Target, a DUF1905 domain-containing protein from Actinomycetota: MTEDDVSESWPLLGDPHEVTGFIEPMVWGRSRYTVLRVPASLVAAAEEAATRRVAGRLEDVAVNLALTRAPVIDDTFVWAGSSLLRRLRLETGDPVTGWLAPVDPDEVPVPDDLAEALAAAGLRERWDLQPPATRRRQLVPVDGAGTAATRARRIEALLRSL

Starting minibinder, 82 residues: SKKKEEAYKEAEKLFKDMTTQEDLTKEEIEKVKDILKRLKEALAKGDLAKVLELLFEMAGVIFGYENDYHEEMQEIYDKLVA

Predicted complex (target, then binder):
Amino acid sequence: MTEDDVSESWPLLGDPHEVTGFIEPMVWGRSRYTVLRVPASLVAAAEEAATRRVAGRLEDVAVNLALTRAPVIDDTFVWAGSSLLRRLRLETGDPVTGWLAPVDPDEVPVPDDLAEALAAAGLRERWDLQPPATRRRQLVPVDGAGTAATRARRIEALLRSL
Amino acid sequence: SKKKEEAYKEAEKLFKDMTTQEDLTKEEIEKVKDILKRLKEALAKGDLAKVLELLFEMAGVIFGYENDYHEEMQEIYDKLVA
Repeated sequence: MTEDDVSESWPLLGDPHEVTGFIEPMVWGRSRYTVLRVPASLVAAAEEAATRRVAGRLEDVAVNLALTRAPVIDDTFVWAGSSLLRRLRLETGDPVTGWLAPVDPDEVPVPDDLAEALAAAGLRERWDLQPPATRRRQLVPVDGAGTAATRARRIEALLRSL
Repeated sequence: SKKKEEAYKEAEKLFKDMTTQEDLTKEEIEKVKDILKRLKEALAKGDLAKVLELLFEMAGVIFGYENDYHEEMQEIYDKLVA
């Protein structure tokens, strides 16, 4: 996806910032996480736009991620969790190149088939009243479905949870 | 102390919502319960660094390292430290 494709899903609140780094381990308490450090210029731009949410492309994959800090690491980072690493086809130690820009944290695009199902069930308003982070979380199983049958079942489960 | 109790109840409510809305394994549910116990202890000690660590550990157990849940955890943390 190009910059235009990303901005169609998530309107950009600032300029793209180049991201070049490595998938790094971060040991924190009893857990080992994987993260990607981001440039200070991106962090400053996000602060200026009053958002911690950024979107762009890492390698050839469109992403929407939260800027995060933790006491065990000096730089701001984004989580490089197992789902993201699988989409990127990367692992710990691998280089990453791409770009990120600040975006509106309230913008959570709804896939057409989910939008149709919500409307048919009269549940679109209940969906919209949920916090943005909750709506993004609920989309993860739907977006990650490998078959149309699995996707349909996960949409049905989402509707029952509203 | 009332603010901290309210914030803990919000975290507990988030846990209950997650376990009813997600296909968590029995092992994952037990990990979340353990994390909630340790969160209560950290709050009692005023160990805010541990509180933050535990909130992110809980998000990691439930959704792996998907970033989408971290905004809710950050909001809870902000209330706990306010």

The target site spanned strands and loops bearing W28, Y33, R53 and W79, and a helical region rich in arginines, including R136, R137 and R153. Every structure and binding outcome described here was computed, not measured.

## Positions 14 and 18

The starting binder, which had no reliable pose, received L to I at position 14 and M to P at position 18. In this variant, the predicted interaction was greatly strengthened, and it became the incumbent. I14 in helix 1 rested against target R137, and P18 in helix 2 against target A157, R160 and S161. These contacts may have anchored the binder, though neither replacement was tried alone.

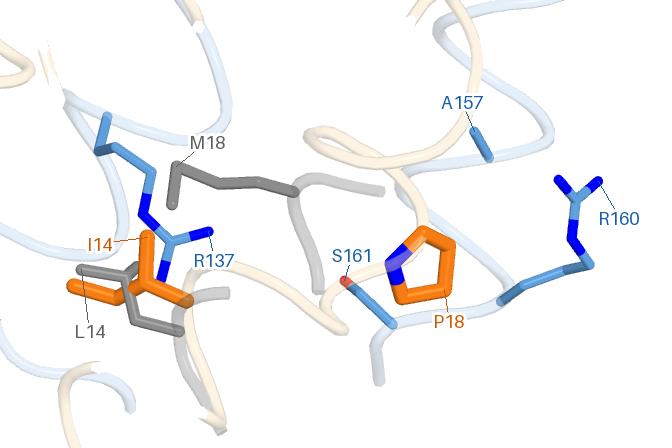
Replacements I14 and P18 near target R137, A157, R160 and S161, with the old binder laid onto the new pose (old side chains gray, new orange, target blue). Only one of the repeated predictions is pictured each time, with dashes for its possible hydrogen bonds; only those that persist from model to model count as bonds in the text.

## Position 52

L to V at position 52 shortened a helix 4 residue touching target W28. The replacement had essentially no effect on predicted binding and was not kept. Valine met target W28 and P71, so either aliphatic side chain apparently served.

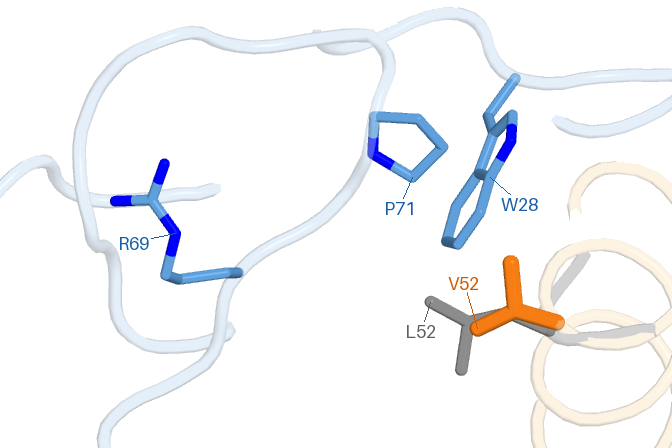
L to V at position 52, with target W28, R69 and P71.

## Positions 14 and 17

I to E at position 14 accompanied D to E at position 17. I14 had touched target R137, while loop residue D17 formed a salt bridge with it and a hydrogen bond with target Q138. The variant was expected to come out far behind the incumbent. Neither glutamate held a steady contact, and binder P18 and T19 lost packing too. Charge alone evidently could not substitute for fit.

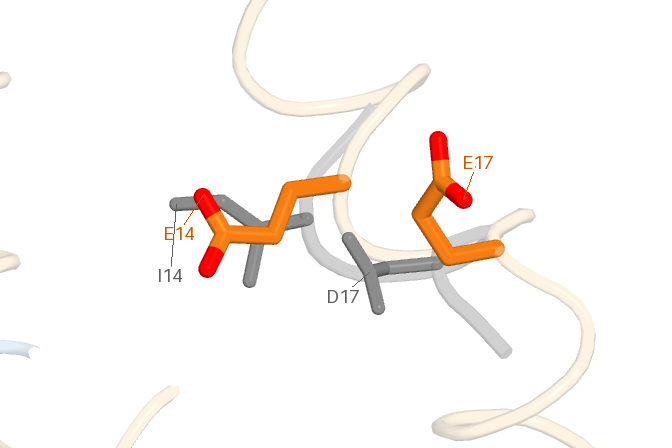
Replacements E14 and E17, with the old binder laid onto the new pose.

## Position 66

E to L at position 66 altered a loop residue that hydrogen-bonded to the backbone of target S83 and touched target V140. This left an about equally good predicted binder, and the incumbent stayed. Leucine lay against target Y33 and W79, while binder N67 lost its W79 contact. New hydrophobic packing may have offset the losses.

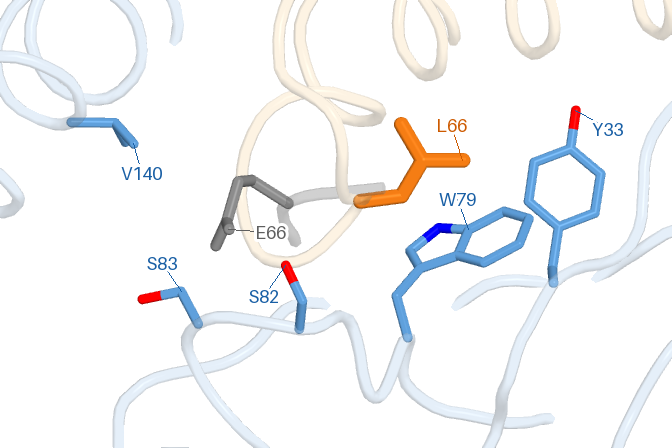
E to L at position 66, with target Y33, W79, S83 and V140.

## Positions 22, 53 and 72

This variant combined E to L at position 22, E to V at position 53 and E to R at position 72. E22 had paired with target R153 and R160, E53 had touched target W28 and G29, and E72 had bonded to target T134 and R137. Predicted affinity trailed the incumbent's by far. No reliable pose remained, possibly because salt bridges were removed and the new arginine faced target R137.

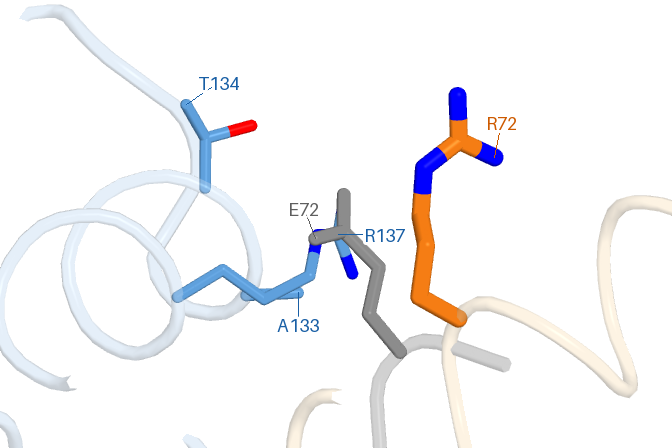
E to R at position 72, with target A133, T134 and R137.

## Positions 57 and 71

E to L at position 57 came with E to R at position 71. E57 had contacted target R30 and Y33, and E71 in helix 5 had formed salt bridges with target R53 and R136. Predicted binding was sharply down, and the binder could not be placed with confidence. Charge reversal between two arginines was a plausible cause, though it was not isolated.

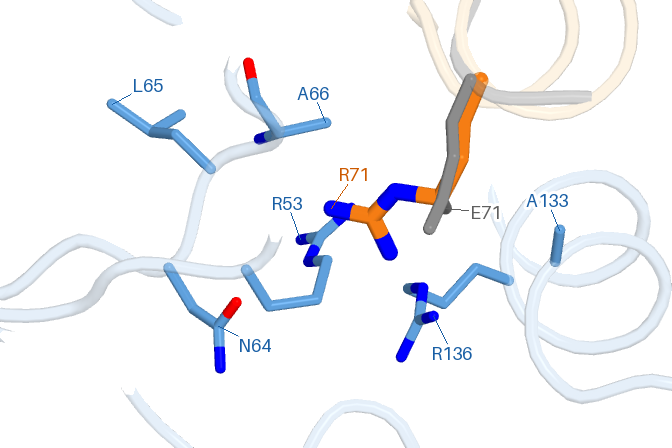
E to R at position 71 near target R53 and R136, with the variant laid onto the earlier pose.

## Position 20

T to D at position 20 changed a helix 2 residue that only grazed target R137. In this variant, the modelled interaction was greatly weakened. Aspartate found no steady partner, binder D17 lost its bond to target Q138, and binder P18 left target R160 and S161. The damage seemed indirect, perhaps through a shift of this segment.

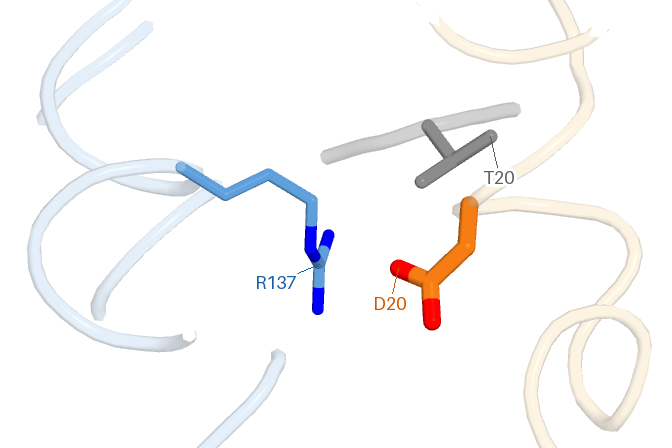
T to D at position 20, with target R137.

## Position 65

Y to I at position 65 removed a ring that lay against target Y33. The replacement had little effect on computed binding and was not retained. Isoleucine touched target Y33 and G81, suggesting that this loop position did not require an aromatic residue.

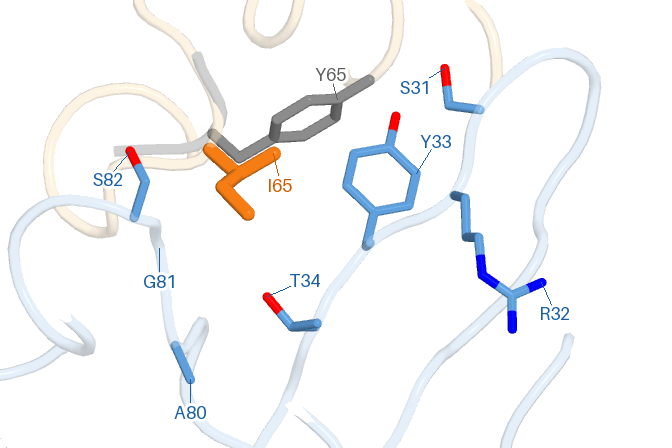
Y to I at position 65, with target Y33, G81 and their neighbours.

## Positions 23 and 38

D to Y at position 23 was paired with R to Y at position 38. D23 had formed salt bridges with target R153 and R154, while R38 in helix 3 sat near the like-charged target R30. The variant was expected to come out about level with the incumbent, which stayed. Y23 met target P141 and R154, and Y38 brushed target R30. Binder E57 gained a salt bridge to target R30 as binder E22 lost one to target R160, so the changes may have cancelled.

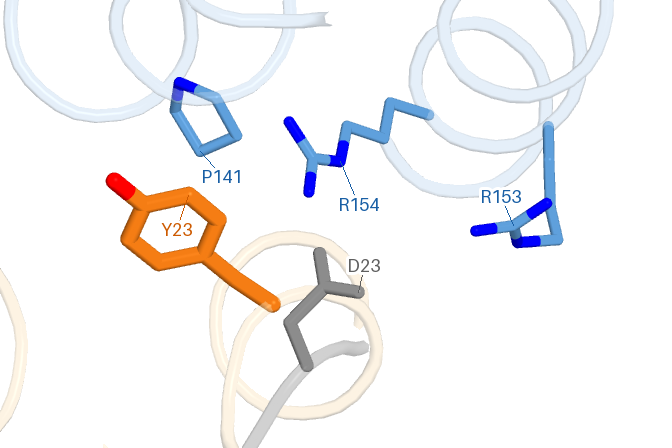
D to Y at position 23, with target P141, R153 and R154.

## Positions 20, 23 and 53

The replacements were T to Y at position 20, D to E at position 23 and E to I at position 53. On the target, the old residues had respectively grazed R137, paired with R153 and R154, and touched W28 and G29. The result was a weaker predicted binder. Y20 lay against target R137 and I53 against target W28, but E23 had no steady partner and binder E22 lost target R153 and A157. Loosening of helix 2 probably contributed.

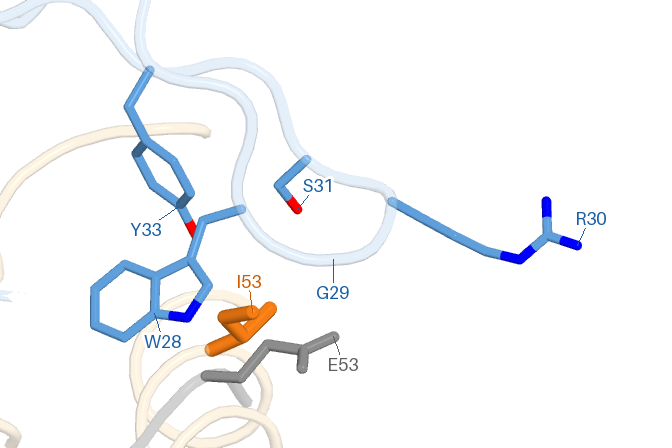
E to I at position 53, with target W28, G29 and their neighbours.

## Position 56

F to M at position 56 changed a helix 4 residue nestled against target W28, T68 and W79. Computed affinity roughly equalled that of the incumbent, which was retained. Methionine lost target T68 and a backbone hydrogen bond to target Y33, but reached both tryptophans, which apparently sufficed.

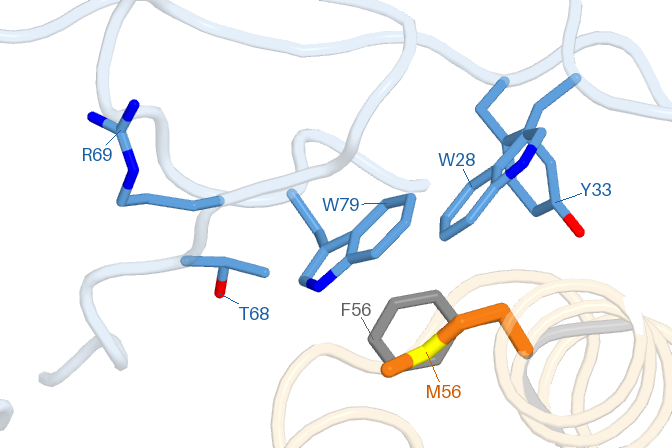
F to M at position 56, with target W28, Y33, T68 and W79.

## Positions 53, 66 and 72

This variant carried E to I at position 53, E to Y at position 66 and E to V at position 72. E53 had touched target W28 and G29, E66 had bonded to target S83, and E72 to target T134 and R137. Predicted binding was far down. All three new residues still packed against the target, but those polar bonds vanished, and binder D17 and P18 lost contacts. These losses likely outweighed a new hydrogen bond from binder E57 to the backbone of target R30.

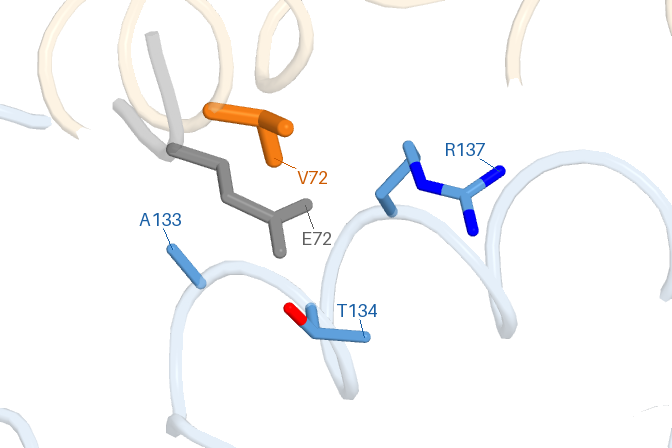
E to V at position 72, with target A133, T134 and R137.

## Position 19

T to N at position 19 altered a helix 2 residue touching target Q138 and L158. The predicted interaction was preserved, and the incumbent stayed. Asparagine only skimmed target A157 and S161, while binder D17 and P18 lost the same contacts as with aspartate at position 20. The contacts did not explain the differing outcomes.

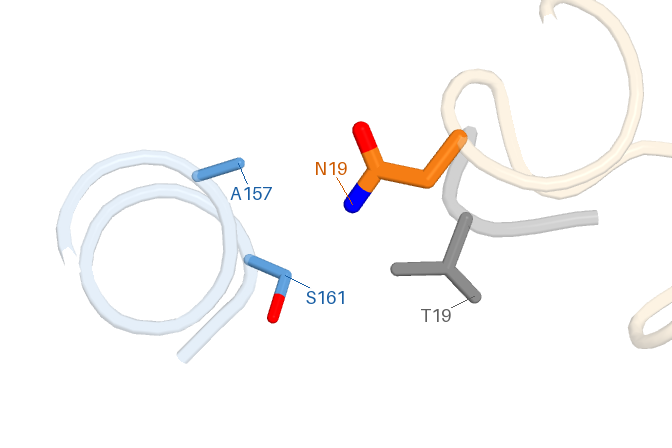
T to N at position 19 near target A157 and S161, with the old binder laid onto the new pose.

## Position 23

D to V at position 23 replaced the acid paired with target R153 and R154. It improved predicted binding, and this variant became the incumbent. Valine packed against target P141. A compact hydrophobic group may have suited this spot better than an acid or the bulkier tyrosine.

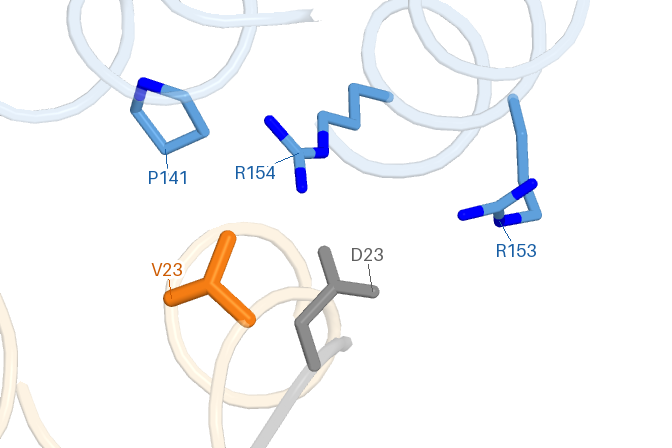
D to V at position 23, with target P141, R153 and R154.

## Positions 22, 53 and 72 again

E to I at position 22 joined E to L at positions 53 and 72. In the incumbent, E22 paired with target R153, E53 touched target W28 and G29, and E72 bonded to target T134 and R137. The variant was expected to come out far behind. Packing persisted at all three positions, but their polar bonds disappeared, and target R137 traded binder I14 for new contacts with binder D17 and T19. Hydrophobic contact apparently could not replace the acids.

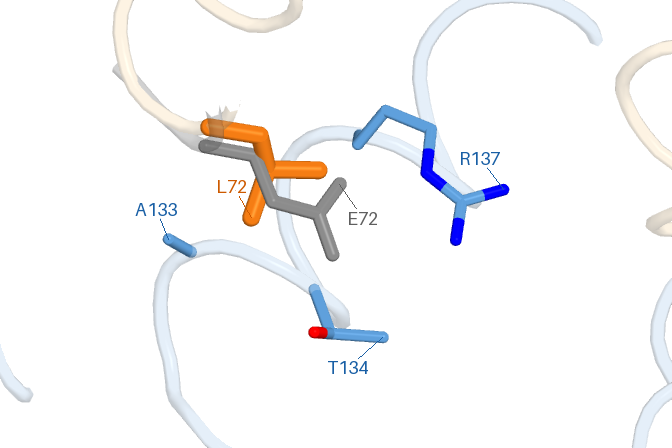
E to L at position 72, with target A133, T134 and R137.

## Positions 56, 65 and 69

F to M at position 56 was combined with Y to G at position 65 and Y to V at position 69. F56 had touched target W28, T68 and W79, Y65 target Y33, and Y69 target R137 and V140. Together they left a stronger predicted binder and were kept. M56 held both tryptophans, while G65 and V69 merely brushed target G81 and R137, respectively. Binder N67 gained a hydrogen bond to the backbone of target W79, and binder V23 left target P141. Since methionine alone had been neutral, trimming the tyrosines may have let the binder settle better.

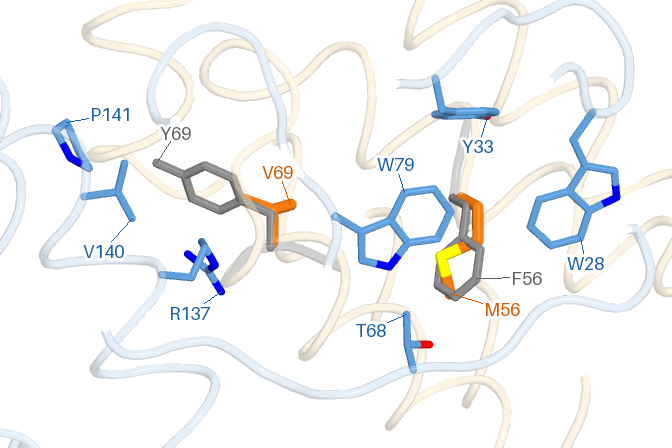
Replacements M56 and V69, with target W28, W79, R137 and V140.

## What the predictions favored

The best design carried I14, P18, V23, M56, G65 and V69. It had a confidently modelled interface and ranked far above the start.

Its sequence: SKKKEEAYKEAEKIFKDPTTQEVLTKEEIEKVKDILKRLKEALAKGDLAKVLELLMEMAGVIFGGENDVHEEMQEIYDKLVA

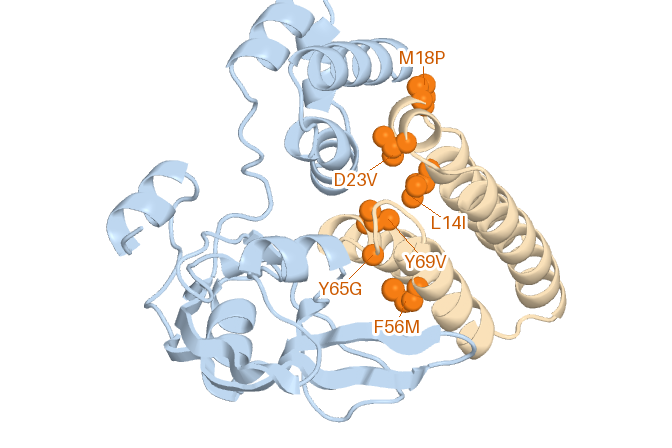
The final complex, target pale blue and binder pale orange, with side chains that differ from the start as orange spheres.

The predictions favored well-placed acids facing the target's arginines: binder D17 and E72 at target R137, binder E22 at target R153, and binder E71 at target R53 and R136. They also favored hydrophobic packing, with binder I14 and P18 against the helical region, an aliphatic residue at position 52 beside target W28, and methionine or phenylalanine at position 56 against target W28 and W79. Valine was preferred at binder position 23, where it finally rested on target R154, and small residues suited positions 65 and 69 in combination.

In the binder, the predictions disfavored aspartate at position 20, glutamates at 14 and 17 together, and every combination that made E71 or E72 basic or E72 hydrophobic. Acids appeared to help only where their reach and position fitted the target.